Substitutions in a nanobody against ribosomal protein uL29

The surface this nanobody covers is mostly helical, with a short stretch of loop at one edge. It mixes charged and polar side chains with a few leucines and other nonpolar residues, and it belongs to the large ribosomal subunit protein uL29 from Nitrososphaerota. Every structure here is a model, and every statement about binding comes from a prediction for the interface rather than from an experiment.

Target sequence: MVREVRELREKSVDELRAELDTARIELRNLIIKLSMAGQGENTASIRNLKRRIARISTILKEKELEKK

Starting nanobody sequence: EVQLLESGGGLVQPGGSLRLSCAASGRTSSILNMGWFRQAPGKGREFVATIAWFAGTAYYGDSVKGRFTISRDNSKNTAYLQMNSLRAEDTAVYYCAASKNYYRGSSSESDYDYWGQGTQVTVSS

The two are predicted to dock like this:
Amino acid sequence: MVREVRELREKSVDELRAELDTARIELRNLIIKLSMAGQGENTASIRNLKRRIARISTILKEKELEKK
Amino acid sequence: EVQLLESGGGLVQPGGSLRLSCAASGRTSSILNMGWFRQAPGKGREFVATIAWFAGTAYYGDSVKGRFTISRDNSKNTAYLQMNSLRAEDTAVYYCAASKNYYRGSSSESDYDYWGQGTQVTVSS
């Protein structure tokens, strides 16, 4: 497993929800800021952040199934 | 491309306070995290704190939690570290760091792309 996924799996459901909220805010604002610049700079940053959001969402679903 | 300049270091008595600043300049448009590491003589760099640039969510190392507060001012491209209840163990060179990739609460040096020159903090009894 990648270091990032291992670290995320160690977090509580509440911590993961806070991380997801933070990541979504970062993504929204990064997109707005870069679109105002009129360039495709840092598209890797956008892609990486989308990937992180997807990973958090997946791990959250797994943890919620385990609690049942 | 991104330059980080720390300020606010100095000599302080135990129990005292200092406020560090880190101003970012250059191509700062995609900075997603700014944080602080410190290095005491003969030791490796230790994670101190980091803040998510837009959301303002802060994360702290265990040794400083409750005593240090990280903040930022997006309009000035500047992060701040308020250090209270300082101890001799806090003596170190403090380095500002910034990342173009979000790692939320990252305590790993390798997750940071840009580094400042460092500012000395000395807590002397």

Residues are numbered sequentially along each chain, not by an antibody numbering scheme. In the starting model, the binder's CDR2 lies along the target helix from T22 to K33. CDR1 reaches target L30, K33 and E41, while CDR3 meets R3, the stretch from E19 to E26, and another from S45 to R52. Each candidate is made from the reference, the best design so far, and compared with it. Substitutions are always in the binder.

The first candidate, Y103I in CDR3, is computed to be unfavorable. The tyrosine only grazes target R52, yet with isoleucine the complex can no longer be modelled reliably. So slight a contact does not explain the result, and the starting design remains the reference.

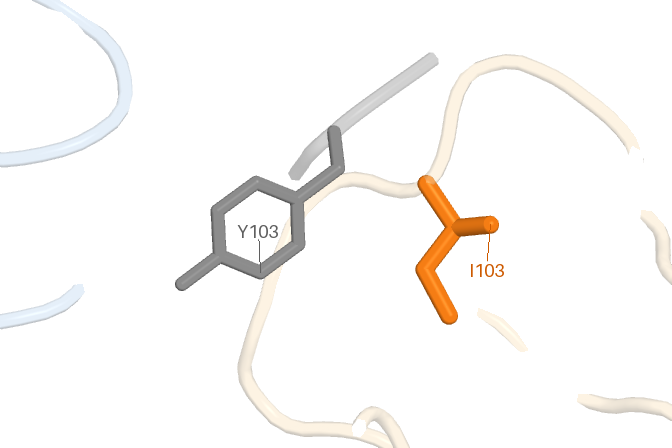
Close-up of Y103I, with the old side chain gray and the new one orange; target residues, blue in these views, are too distant to be drawn here. The close-ups each come from a single predicted structure, whose polar contacts are dashed; only those that persist from model to model count as bonds in the text.

A52Y, in CDR2, is also computed to be unfavorable. The alanine rests against target E26, and the tyrosine version yields no dependable binding geometry. A large ring plausibly does not fit where a methyl group already reaches the helix. A52 is retained.

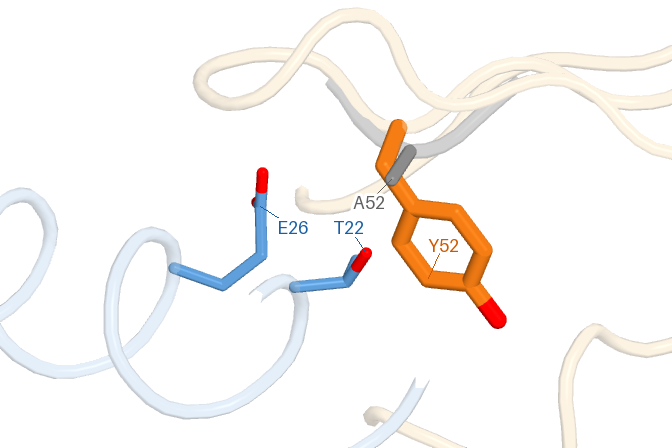
Close-up of A52Y with target T22 and E26.

The next candidate combines R104Y and S108Y in CDR3, and the pair is computed to be favorable. R104 forms a salt bridge with target E19 but also lies against K11, which carries the same charge. Y104 instead contacts target T22, A23, E26, L49 and R52 and hydrogen-bonds to R52, while the binder's Y102 loses its contact with that arginine. At position 108, a serine that hardly reaches target R3 becomes a tyrosine that lies against it and hydrogen-bonds to E7. Relief of charge repulsion and added contact area could both help, but neither substitution can be credited alone. Both enter the reference.

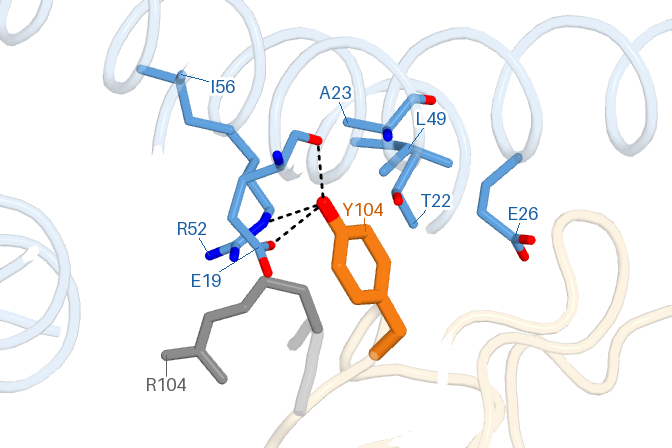
Close-up of R104Y with target E19, T22, A23, E26, L49, R52 and I56.

For Y59N in CDR2, the computed effect is unfavorable. In the current reference, Y59 lies against target E19 and hydrogen-bonds to it, whereas asparagine keeps no consistent contact. Asparagine can also donate a hydrogen bond, but it is probably too short to deliver one here. The tyrosine stays.

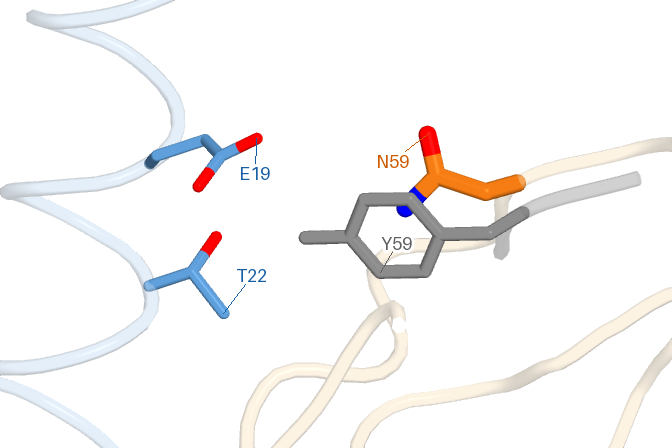
Close-up of Y59N with target E19 and T22.

A55G, also in CDR2, is computed to be strongly unfavorable and is discarded. The alanine sits against target T22 and I25 and makes a backbone hydrogen bond with E26. With glycine, the binder's placement becomes uncertain. Removing the methyl group takes away a nonpolar contact and makes the backbone more flexible, and either could unsettle the loop.

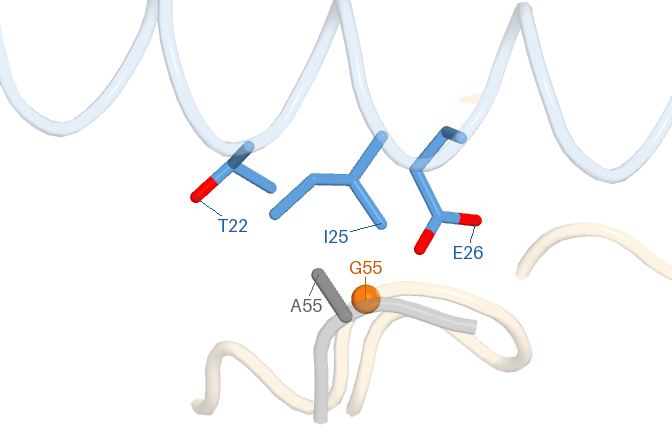
Close-up of A55G, with the variant laid onto the earlier design's pose, showing target T22, I25 and E26.

In CDR1, T28P is computed to be essentially neutral. Threonine only brushes target K33, and proline makes no lasting contact. The position appears to contribute little and to tolerate a constrained backbone. The reference is unchanged.

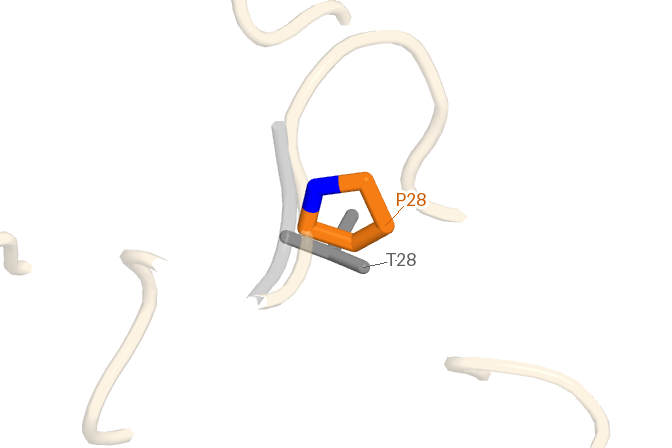
Close-up of T28P, with no target residue near enough to be drawn.

Y104G, at a CDR3 position already changed once, is computed to be favorable. The tyrosine's contacts with target T22, A23, E26, L49 and R52 are given up, including the hydrogen bond, and glycine only skims E19 and R52. Other binder residues gain, however: Y102 recovers its contact with R52 and hydrogen-bonds to target E19, and L32 reaches target L49. Y104 was using the same patch that Y102 occupies in the starting model, so the two rings may have been competing. A residue with many contacts can still hinder its neighbors. G104 is carried forward.

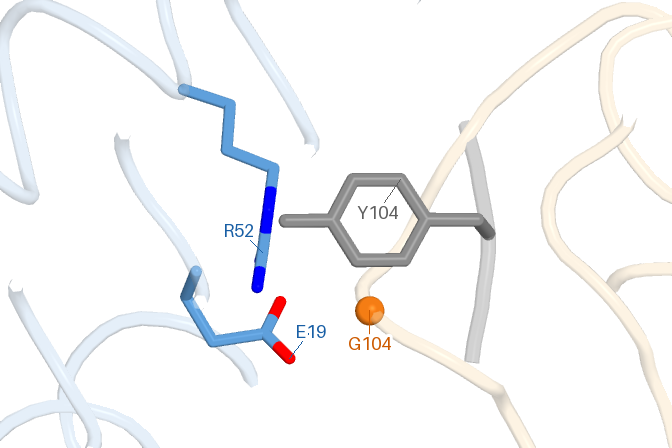
Close-up of Y104G, with the old binder laid onto the new pose, showing target E19 and R52.

Y103I is now tried on this reference, and here it is computed to be favorable. Y103 touches target M1, whereas isoleucine makes only a marginal contact with R52, and the binder's L32 loses its contact with L49. These changes do not account for the gain. The same substitution was unfavorable in the starting design, so its effect depends on context, perhaps on the neighboring glycine. I103 joins G104 and Y108 in the reference.

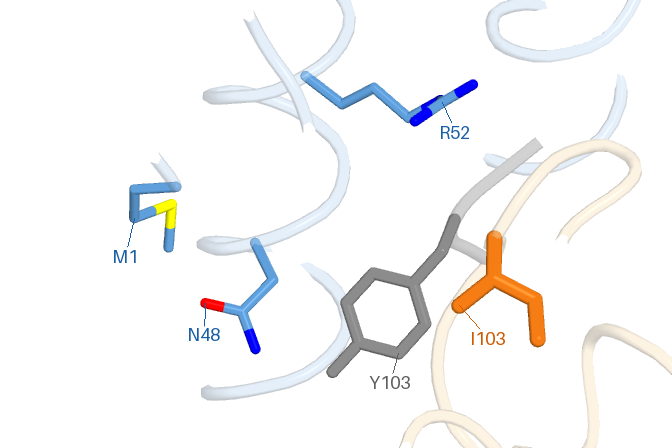
Close-up of Y103I with target M1, N48 and R52.

Replacing a CDR2 phenylalanine, F54G, is computed to be highly unfavorable. The ring spreads over target E26, N29, L30 and K33, where it can cover both the leucine and the aliphatic parts of the polar side chains. Glycine keeps the backbone hydrogen bond to E26 and adds one to N29, but covers none of this surface. The binder also loses the contact of A52 with E26 and the hydrogen bonds from W53 to E26 and from N101 to N48. The ring seems to help seat the wider interface, and F54 is kept.

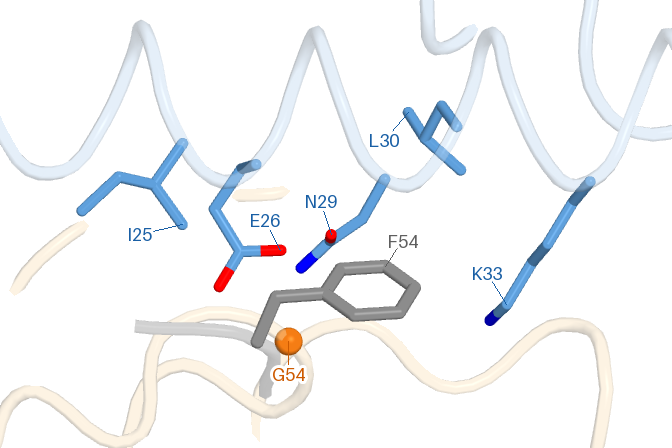
Close-up of F54G with target I25, E26, N29, L30 and K33.

S29G in CDR1 makes little computed difference. The serine touches target K33 and hydrogen-bonds to N42, while glycine has only faint contacts with L30, K33 and L34. A hydrogen bond at the rim may be worth little because water can replace it. The reference keeps its serine.

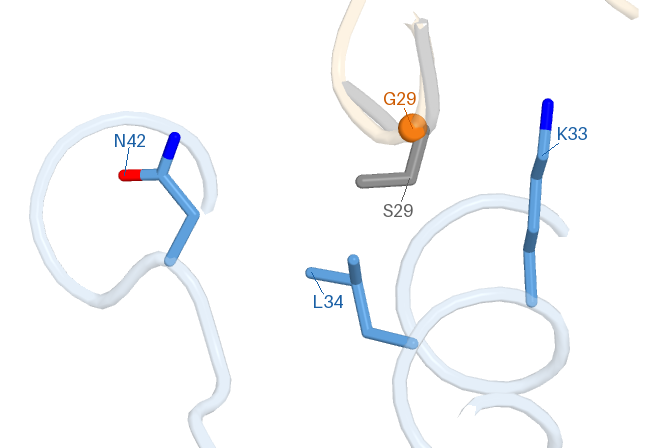
Close-up of S29G with target K33, L34 and N42.

Together, R27Y in CDR1 and Y108I in CDR3 are computed to be about neutral. The salt bridge from R27 to target E41 disappears, with no persistent contact from the tyrosine in its place. I108 still lies against target R3 but cannot hydrogen-bond to E7. Neither polar interaction looks essential, although opposing effects of the two substitutions could cancel. Neither is adopted.

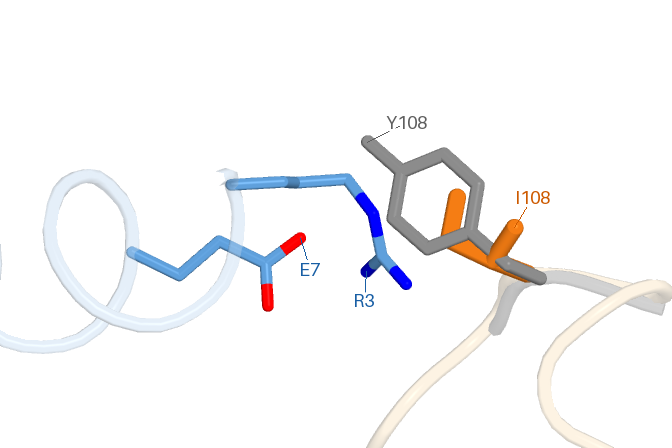
Close-up of Y108I with target R3 and E7.

G104F puts a ring back into CDR3, and the computed result is strongly unfavorable. Where glycine scarcely meets the target, phenylalanine presses against A18, E19 and T22. The binder's Y102 now lies against target E19 and hydrogen-bonds to its backbone in place of the earlier bond. The hydrogen bonds from Y59 to E19 and from N101 to N48 are lost as well. As with tyrosine at this position, bulk appears to disturb better interactions nearby, so G104 stays.

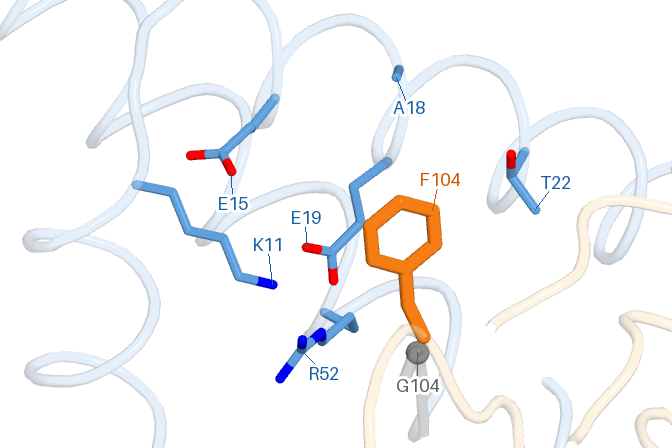
Close-up of G104F with target K11, E15, A18, E19, T22 and R52.

With T28W in CDR1, the computed outcome is effectively unchanged. The threonine's slight contact with target K33 goes, and the large indole finds no stable partner. This agrees with the proline result in suggesting a peripheral position, and T28 remains.

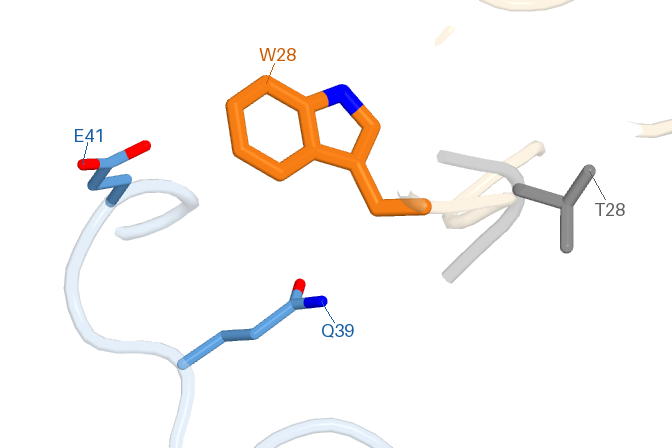
Close-up of T28W, with the old binder laid onto the new pose, showing target Q39 and E41.

A candidate carrying both A55Y and Y59F in CDR2 is computed to be markedly unfavorable. Y55 contacts the same target residues as alanine, T22 and I25, and keeps the backbone bond with E26, but the binder's T57 no longer rests against T22. F59, lacking a hydroxyl group, loses the hydrogen bond to target E19 and nearly all contact with it. Crowding at 55, the missing hydroxyl at 59, or both could be responsible. The pair is dropped.

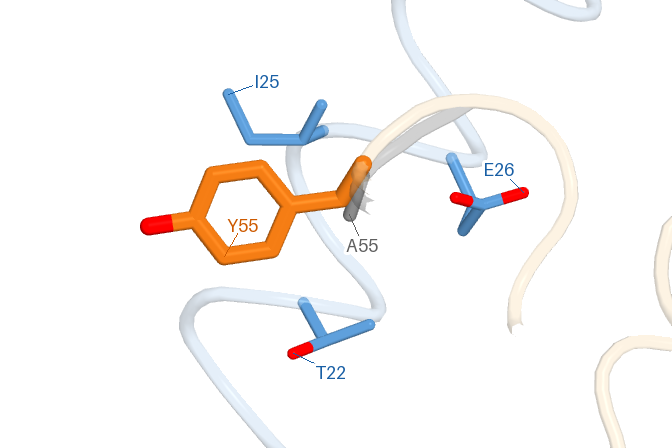
Close-up of A55Y with target T22, I25 and E26.

On its own, Y59K in CDR2 is computed to be very unfavorable. The tyrosine's hydrogen bond and surface contact with target E19 are both lost, and lysine, despite its complementary charge, forms no stable interaction. Taken with the other variants here, this suggests that E19 is best met by a hydroxyl held out on a rigid ring. Y59 is retained.

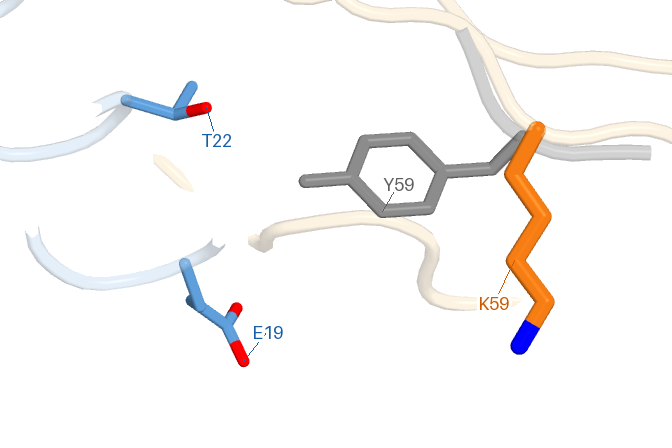
Close-up of Y59K with target E19 and T22.

The more conservative CDR2 substitution F54L is computed to be strongly unfavorable too. Leucine still contacts target E26, N29 and L30 and makes backbone hydrogen bonds with E26 and N29, but it lacks the ring's contact with K33. The binder's S29 gains a backbone hydrogen bond with K33, while A52 loses its contact with E26 and A55 with T22. Hydrophobicity alone seems insufficient, and the size and flat shape of phenylalanine probably matter. The reference stands.

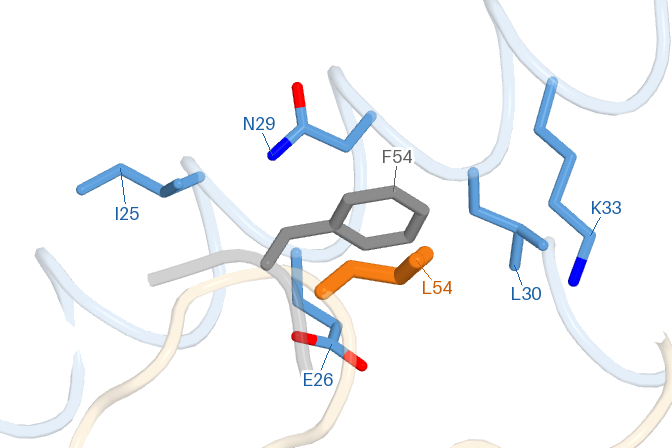
Close-up of F54L with target I25, E26, N29, L30 and K33.

The best design overall differs from the start by Y103I, R104G and S108Y, all in CDR3. Its interface is modelled with confidence, and its predicted binding is far more favorable than that of the starting nanobody.

Final nanobody sequence: EVQLLESGGGLVQPGGSLRLSCAASGRTSSILNMGWFRQAPGKGREFVATIAWFAGTAYYGDSVKGRFTISRDNSKNTAYLQMNSLRAEDTAVYYCAASKNYIGGSSYESDYDYWGQGTQVTVSS

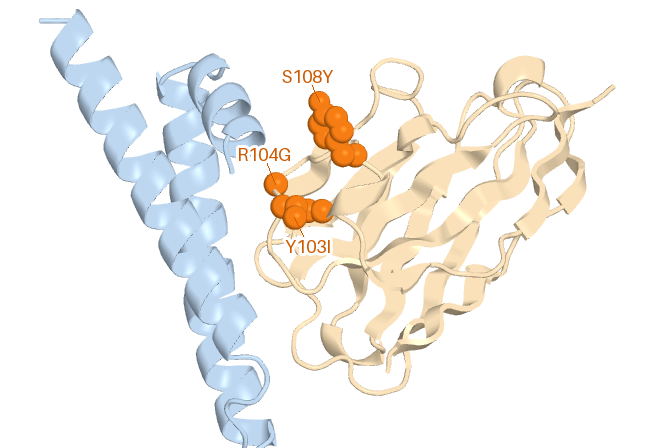
The whole final complex, with the target pale blue, the binder pale orange and the side chains that differ from the start as orange spheres.

Against this target, the predictions favor a CDR2 fitted closely to the helix from E19 to K33. That means phenylalanine at binder position 54 across target E26, N29, L30 and K33, alanines at 52 and 55 where the loop approaches the helix, and tyrosine at 59 to hydrogen-bond with E19. In CDR3, they favor glycine at 104, which appears to leave Y102 free to cover target T22, A23, E26, L49 and R52 while N101 bonds with N48. Isoleucine is preferred at 103, but only in the altered loop. Tyrosine at 108 meets target R3 and E7, though its own contribution is not isolated, and CDR1 positions 28 and 29 tolerate the changes tried. The changes to avoid are a ring at 52 or in place of G104, glycine at 55, a smaller side chain at 54, and asparagine or lysine at 59.